Target, a DUF2283 domain-containing protein from Chloroflexota (possibly one domain of it): MRITIQRDAEHDIVYIAFSARALKRGSVKKTVRAGEDVSLDFDGRGTLLGLEVMNASKVLGARAGEITLDMMVGVREAAALAGVRPSNFVRDYADRSDFPRPVVELASGRIWARAEIEGYLRSRKRRLKAS

Starting binder, a 63-residue minibinder: DKEELLSVLFMISKIAGDAFKKVMKRLAENGESEESEEERKQLEKSYEEFKKTIDELFEEVEQ

Backbone model:
Amino acid sequence: MRITIQRDAEHDIVYIAFSARALKRGSVKKTVRAGEDVSLDFDGRGTLLGLEVMNASKVLGARAGEITLDMMVGVREAAALAGVRPSNFVRDYADRSDFPRPVVELASGRIWARAEIEGYLRSRKRRLKAS
Amino acid sequence: DKEELLSVLFMISKIAGDAFKKVMKRLAENGESEESEEERKQLEKSYEEFKKTIDELFEEVEQ
Repeated sequence: MRITIQRDAEHDIVYIAFSARALKRGSVKKTVRAGEDVSLDFDGRGTLLGLEVMNASKVLGARAGEITLDMMVGVREAAALAGVRPSNFVRDYADRSDFPRPVVELASGRIWARAEIEGYLRSRKRRLKAS
Repeated sequence: DKEELLSVLFMISKIAGDAFKKVMKRLAENGESEESEEERKQLEKSYEEFKKTIDELFEEVEQ
């Protein structure tokens, strides 16, 4: 199973994709609203592709953006934290033996705990300055 | 940390499960037509498939 979490902080929306197909045009065949704040996206076979969560701060609690959405990062987000391009991040960070292990490996990519990435980056900066 | 990842997965599972239950309840309240019953049956099947998939993910994370 593949999970992708996309946050639109400007509009307070979170999309949780259970398949990469949820992010491709045409794959979602039916959307069912489950209340004011949550919609279910299905393909033509009735498989759940994803969730759209509106008013995500309300639905996920007062700290939704602090606790849930910012806890996990993929390669693109981790590279942004390191200030490098994703391809450079993979080569120079993610593939190193001292880099934090992913908490989940999805078909779409590796997922890490944000706090571990930030801790590694701070520690690496100190080591580079000392050398 | 594994505990935080499991907490996020649990929250996602709960949101999805609650959403499924709301829609199934709404369909049950709206009727006894063949169309409503077919839609309800399809949603139940989708929910069971989702539960199996999420259980597998929890197992992967716990290992």

The site on the target is largely nonpolar. Its strands offer residues such as Ile16, Val32, Leu40, Phe42 and Leu51, with Met1, Ile3, Phe18 and Leu48 in nearby loops and Val59 and Leu60 on a helix. Polar features sit among them, including the charged Lys30 and the exposed backbone at Arg33 and Gly46.

The starting binder meets this surface with two helices. On helix 1, Ile12, Ile15, Ala16, Ala19, Phe20 and Val23 lie against nonpolar target residues, while Arg26 hydrogen-bonds to the backbone of target Arg33. On helix 2, Leu43, Phe50, Thr53 and Leu57 add nonpolar contacts, Glu39 forms a salt bridge with target Lys30, and Ser46 hydrogen-bonds to the backbone of target Gly46.

Every structure and every verdict below is computed; nothing has been measured at the bench. Each mutant is compared with the parent, meaning the best design so far.

## Mutant 1: Ala16→Val

Ala16 sits mid-helix 1 against target Leu51. What does a slightly larger nonpolar side chain do here?

Result: Ala16→Val is favored by the calculation, and it becomes the new parent. Val16 keeps target Leu51 and also reaches Phe18 and Leu48, though neighboring Ile15 loses its contact with target Val38. The likely reason is size: valine can cover more nonpolar surface than alanine.

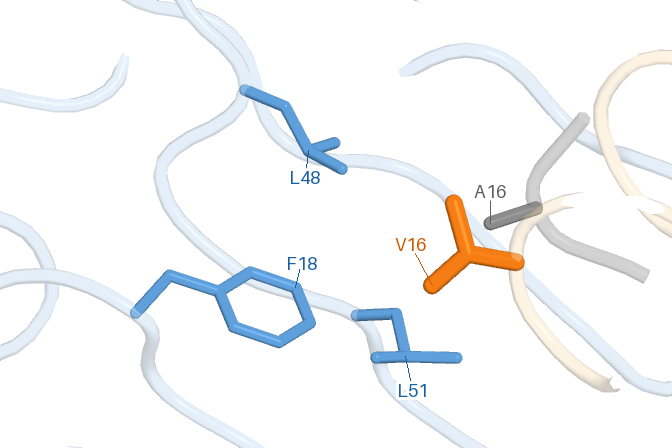
Close-up of Ala16→Val with target Phe18, Leu48 and Leu51; the old side chain is gray, the new one orange and the target's residues blue. In every panel, a dashed line is a polar contact in that particular model; the text follows the consensus of the predictions, so the two can differ.

## Mutant 2: Lys14→Tyr + Glu39→Ala

Lys14, on helix 1, has no steady target contact. Glu39, on helix 2, holds a salt bridge with target Lys30. What happens when one becomes aromatic and the other loses its charge?

Result: the pair is strongly disfavored by the calculation, so the parent stays. The prediction doesn't settle on a reliable binding arrangement, which leaves no new contacts to interpret. Alanine cannot form the salt bridge with Lys30, and that may contribute, but the two mutations are not separated.

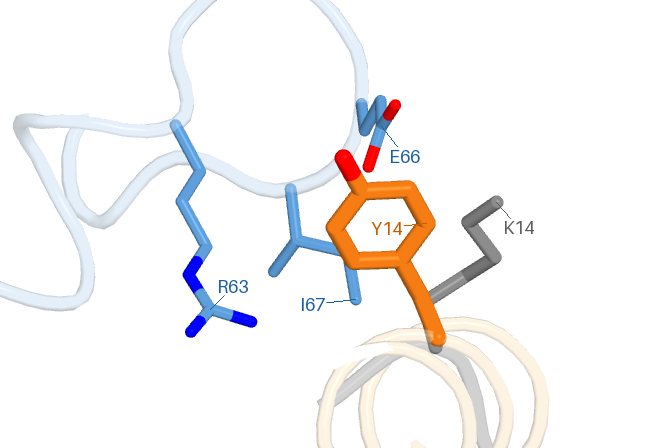
Close-up of Lys14→Tyr, laid onto the parent's pose, with target Arg63, Glu66 and Ile67.

## Mutant 3: Glu4→Asp + Ile12→Phe

Glu4 lies near the start of helix 1 without a steady contact. Ile12, further along, packs against target Ile3, Ile16 and Phe18. Does an aromatic ring at 12 improve on isoleucine, with a shorter acid at 4?

Result: this mutant is disfavored by the calculation, and the parent is kept. Phe12 retains all three contacts and adds target Ile5, so the contact list at 12 doesn't explain the verdict. Asp4 comes close to target Glu77, and repulsion between like charges may be part of the cost.

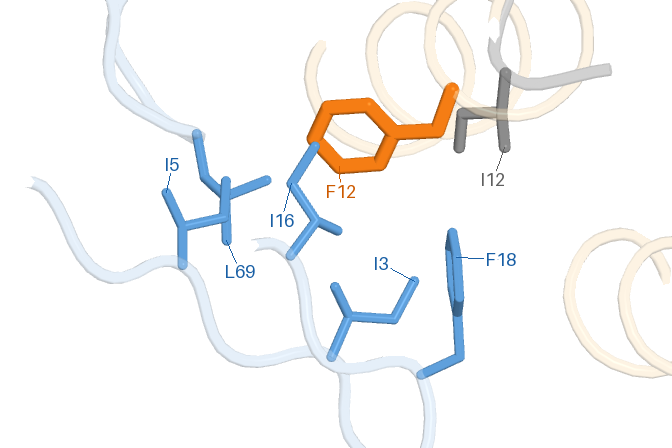
Close-up of Ile12→Phe with target Ile3, Ile5, Ile16, Phe18 and Leu69.

## Mutant 4: Val23→Ile + Thr53→Glu

Val23, toward the end of helix 1, packs on target Val32 and Ala34. Thr53, on helix 2, rests on target Met1. How does the site respond to a longer nonpolar side chain at 23 and an acid at 53?

Result: the pair is favored by the calculation and becomes the parent. Ile23 keeps both contacts and adds target Leu40, while Glu53 still packs on Met1, now joined there by Phe50. Val16 gives up Leu51. Isoleucine's extra length probably helps it reach Leu40, but the gain belongs to the pair.

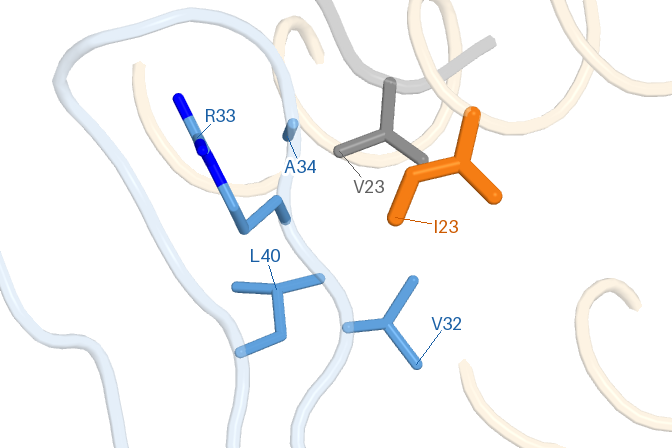
Close-up of Val23→Ile with target Val32, Arg33, Ala34 and Leu40.

## Mutant 5: Val8→Asp + Glu53→Val

Val8, early in helix 1, packs on target Ile67. Glu53 lies over target Met1. Can position 8 carry a charge while position 53 turns nonpolar?

Result: the calculation disfavors this mutant, and the parent stands. Asp8 makes only loose contact with Ile67. Val53 still packs on Met1, but Phe50 no longer does. A charged side chain is a poor match for nonpolar Ile67, which may account for some of the loss; the share due to position 53 is unknown.

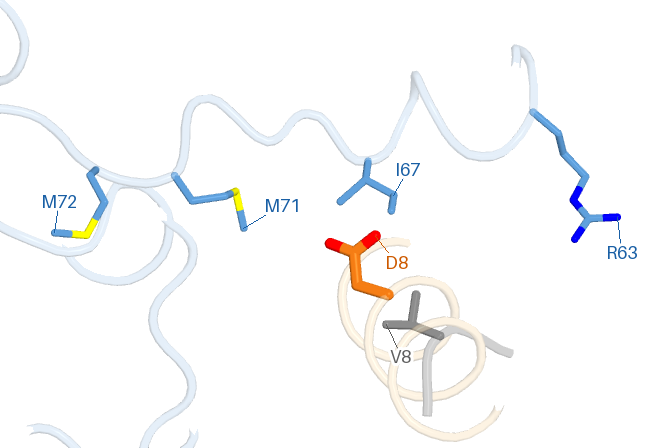
Close-up of Val8→Asp with target Arg63, Ile67, Met71 and Met72.

## Mutant 6: Ile15→Val + Lys22→Arg

Ile15 packs on target Leu51 from the middle of helix 1, and Lys22 lies against target Ala34. Do these two conservative swaps matter?

Result: the calculation sees essentially no change, and the parent is retained. Val15 holds Leu51 and picks up Val38, and Val16 regains Leu51. Arg22, by contrast, only grazes Ala34. Both swaps preserve the general character of the side chain, nonpolar at 15 and positive at 22, which may be why so little changes.

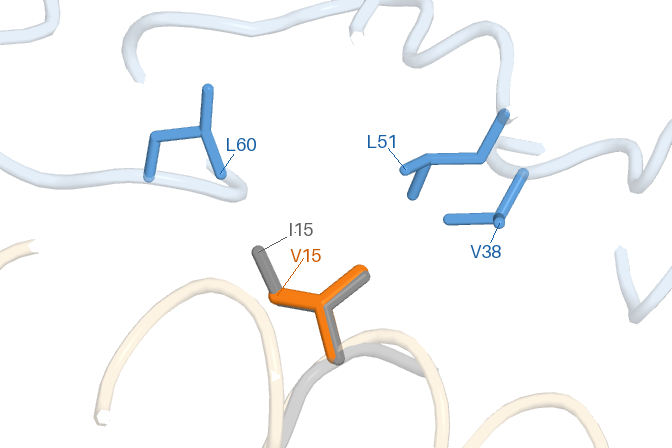
Close-up of Ile15→Val, with the old binder laid onto the new pose, and target Val38, Leu51 and Leu60.

## Mutant 7: Leu5→Tyr + Lys22→Glu

Leu5, near the start of helix 1, has no steady target contact. Lys22 packs on target Ala34. What do a tyrosine at 5 and a reversed charge at 22 bring?

Result: neither favored nor disfavored, this mutant comes out level with the parent, which stays. Tyr5 now packs on target Leu69, and Glu22 keeps Ala34. The ring's size plausibly gives it the new contact, yet that contact brings no overall predicted gain in this pair.

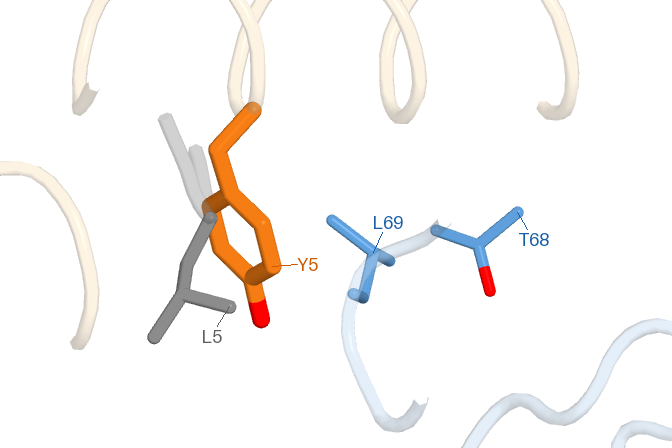
Close-up of Leu5→Tyr with target Thr68 and Leu69.

## Mutant 8: Ile15→Leu + Phe50→Trp

Ile15 packs on target Leu51. Phe50, on helix 2, covers target Met1, Phe18 and Leu48. What follows from a reshaped nonpolar side chain at 15 and a larger aromatic one at 50?

Result: the calculation favors the pair, which becomes the parent. Trp50 keeps the same three partners. Leu15 spreads lightly over target Ile16, Leu51, Val59 and Leu60. Nearby, Phe20 gains Leu48 and Leu43 gains Phe42, while Val16 loses Leu48. Tryptophan's larger aromatic surface may suit this nonpolar patch, but neither mutation is tested alone.

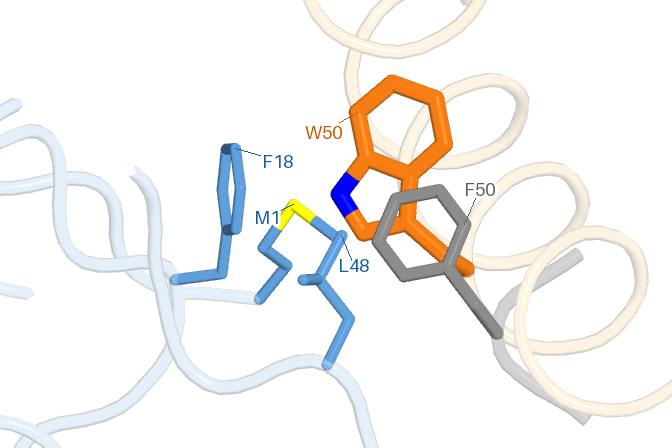
Close-up of Phe50→Trp with target Met1, Phe18 and Leu48.

## Mutant 9: Ser7→Gln + Ala19→Ile

Ser7 has no steady target contact. Ala19, in the middle of helix 1, packs on target Leu40. Is there room for a much bulkier side chain at 19, alongside a longer polar one at 7?

Result: the mutant is strongly disfavored by the calculation, and the parent remains. No trustworthy binding arrangement emerges, so there are no contacts to compare. Isoleucine may simply be too large for the space alanine occupies, although Ser7→Gln could also play a part.

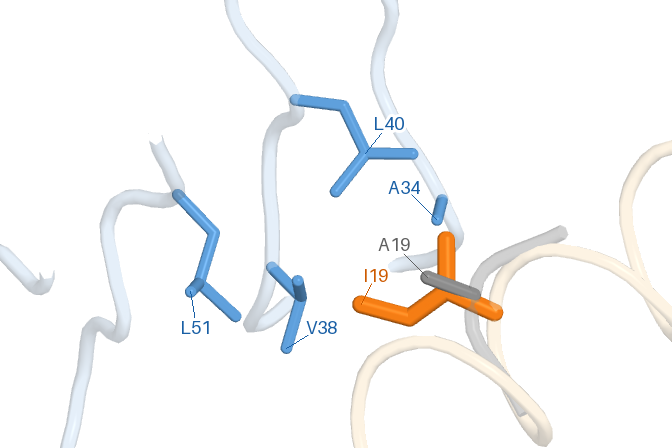
Close-up of Ala19→Ile, laid onto the parent's pose, with target Ala34, Val38, Leu40 and Leu51.

## Mutant 10: Glu4→Gln + Arg26→Leu

Glu4 makes no steady contact. Arg26, near the end of helix 1, hydrogen-bonds to the backbone of target Arg33. Can the binder do without that arginine?

Result: strongly disfavored by the calculation, this pair leaves the parent in place. The binder's predicted position shifts, and neither Gln4 nor Leu26 makes a steady contact. Leucine's side chain cannot hydrogen-bond, so losing the link to Arg33 is a reasonable suspect, though not a proven one.

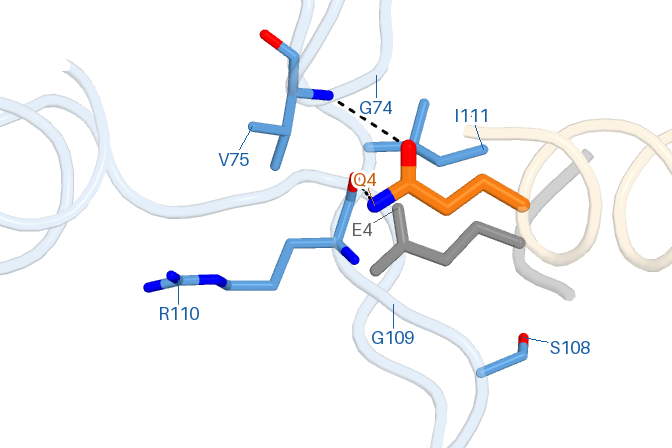
Close-up of Glu4→Gln, with the old binder laid onto the new pose, and target Gly74, Val75, Ser108, Gly109, Arg110 and Ile111.

## Mutant 11: Ser46→Ala

Ser46, on helix 2, packs on target Phe42 and hydrogen-bonds to the backbone of target Gly46. How much depends on its hydroxyl group?

Result: the calculation finds almost no difference, and the parent is kept. Ala46 loses the hydrogen bond and only lightly touches Phe42 and Gly46. Elsewhere, Ser7 gains a hydrogen bond to target Arg63, which may offset some of the loss.

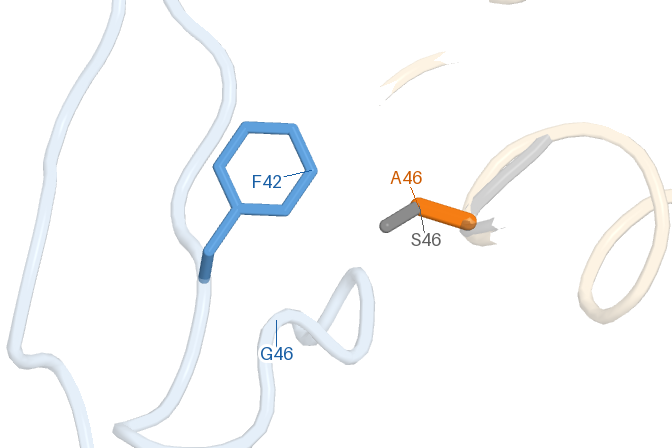
Close-up of Ser46→Ala with target Phe42 and Gly46.

## Mutant 12: Ile23→Ala + Ser46→Met

Ile23 packs on target Val32, Ala34 and Leu40. Ser46 contacts target Phe42 and Gly46. What if bulk is removed at 23 and added at 46?

Result: the pair is strongly disfavored by the calculation, so the parent holds. Ala23 only skims Val32, Arg33 and Ala34, and Leu40 is lost. Met46 still packs on Phe42 and Gly46 but without the hydrogen bond, and Glu39 loses its salt bridge with Lys30. Alanine's small size probably explains the thin contact at 23; the overall drop cannot be divided between the mutations.

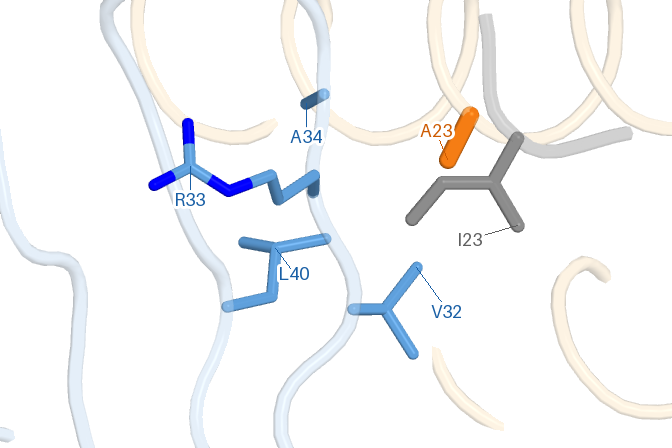
Close-up of Ile23→Ala with target Val32, Arg33, Ala34 and Leu40.

## Mutant 13: Asp1→Ser + Ser46→Leu

Asp1, in the loop at the start of the chain, has no steady contact. Does leucine work at position 46 when the first residue also loses its charge?

Result: this mutant is disfavored by the calculation, and the parent stays. Leu46 packs on target Phe42 and Gly46 but gives up the hydrogen bond. Leu5 gains target Met72 and Val103, while Phe20 loses Leu48 and Leu43 loses Phe42. Leucine's added bulk may disturb these neighbors; the missing hydrogen bond alone looks insufficient, since Ser46→Ala changes little.

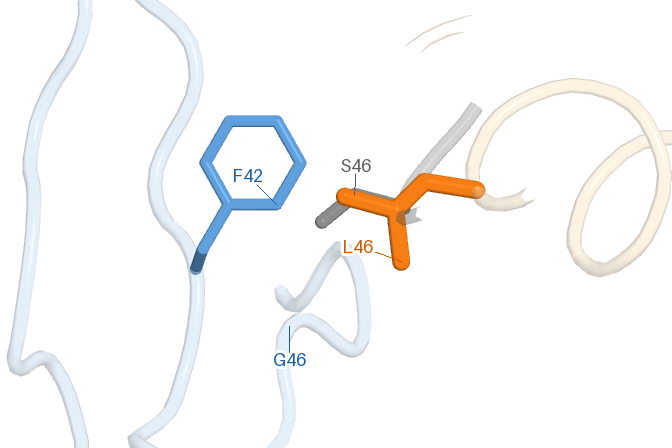
Close-up of Ser46→Leu with target Phe42 and Gly46.

## Mutant 14: Asp1→Lys + Leu15→His

Leu15 touches target Ile16, Leu51, Val59 and Leu60 lightly. What happens with a more polar ring there and a reversed charge at position 1?

Result: the calculation places this mutant on a par with the parent, which is retained. His15 packs on Val59 and Leu60. Lys1 brushes target Met72, Val103 and Glu116, and Leu5 gains Val103 and Val104. Histidine's ring is probably large enough to keep some contact despite its polarity.

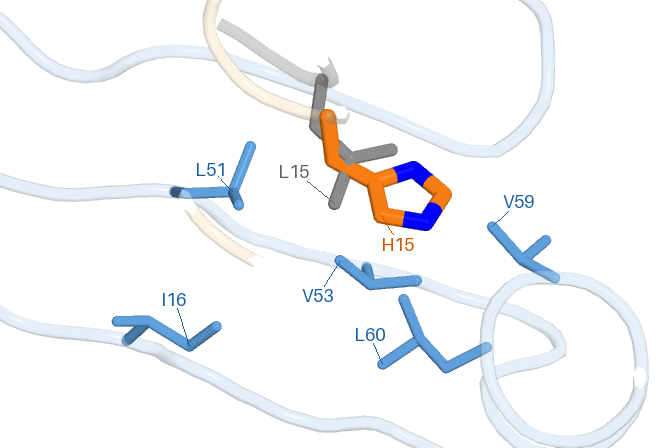
Close-up of Leu15→His with target Ile16, Leu51, Val53, Val59 and Leu60.

## Mutant 15: Leu15→Val + Glu53→Gln

Leu15 is again in play, this time with Glu53, which packs on target Met1. Do a shorter nonpolar side chain and the loss of an acid's charge shift the balance?

Result: no real shift appears in the calculation, and the parent remains. Val15 lightly touches target Val38, Leu51 and Leu60. Gln53 keeps Met1, although Trp50 loses it. Glutamine is close to glutamate in size, which may be why the contact at 53 survives.

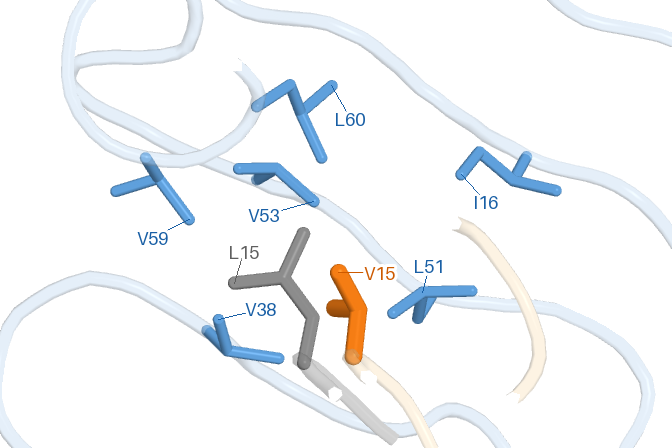
Close-up of Leu15→Val with target Ile16, Val38, Leu51, Val53, Val59 and Leu60.

## Mutant 16: Leu5→Phe + Ile54→Met

Leu5 has no steady target contact in the parent, and Ile54, on helix 2, only grazes target Met1 and Ile3. What do an aromatic ring at 5 and a flexible nonpolar chain at 54 add?

Result: the pair is favored by the calculation and becomes the parent. Phe5 packs on target Val104, and Met54 packs on Met1. Farther along helix 2, Leu57 and Glu60 reach target Leu106, and Glu60 hydrogen-bonds to the backbone of Ala107. Larger nonpolar side chains plausibly suit these partners, but the credit is shared.

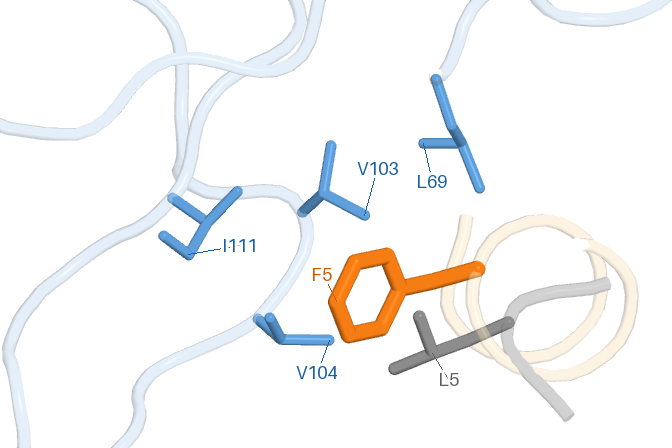
Close-up of Leu5→Phe with target Leu69, Val103, Val104 and Ile111.

## The final design

The last parent is the best design overall. It carries Leu5→Phe, Ile15→Leu, Ala16→Val, Val23→Ile, Phe50→Trp, Thr53→Glu and Ile54→Met, and the calculation favors it strongly over the starting binder, with a confidently predicted interface.

Final binder: DKEEFLSVLFMISKLVGDAFKKIMKRLAENGESEESEEERKQLEKSYEEWKKEMDELFEEVEQ

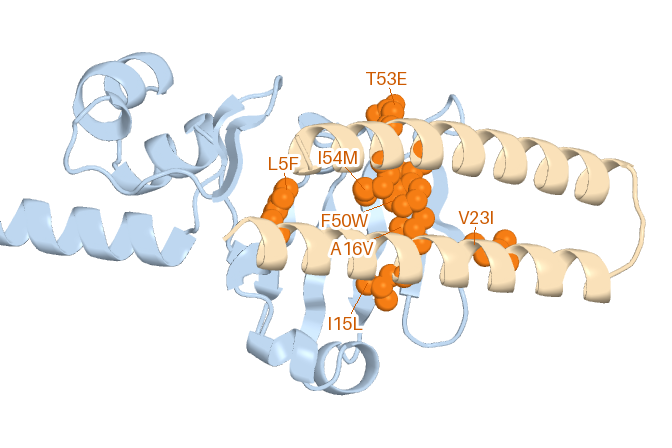
The whole final complex, with the target pale blue, the binder pale orange and the side chains that differ from the start shown as orange spheres.

## What this target wants from a binder

The predictions favor a nonpolar face on helix 1. Valine at 16 has the clearest support, because it is tested alone. Isoleucine at 23 suits target Val32, Ala34 and Leu40, and the pair that cuts it to alanine fares badly. Isoleucine at 12 and alanine at 19 are best left alone: the pairs with phenylalanine at 12 or isoleucine at 19 are disfavored. Position 15 is forgiving, as pairs carrying valine or histidine there change little.

On helix 2, the favored pairs bring tryptophan at 50, over Met1, Phe18 and Leu48, and methionine at 54, beside Met1. Phenylalanine at 5 on helix 1 arrives with that methionine; tyrosine at 5, in another pair, brings no gain.

A few polar contacts deserve protection. Arg26 reaches the backbone of Arg33, and Glu39 pairs with Lys30; both pairs that remove one of them are strongly disfavored. At 46 a small side chain looks safest: alanine matches serine, while the pairs with methionine or leucine do worse. Position 22 tolerates either charge.

The things to avoid are a charge at 8, facing Ile67, extra bulk at 19 or 46, and lost bulk at 23. Most of these warnings come from paired mutations, so they are leads to test one at a time.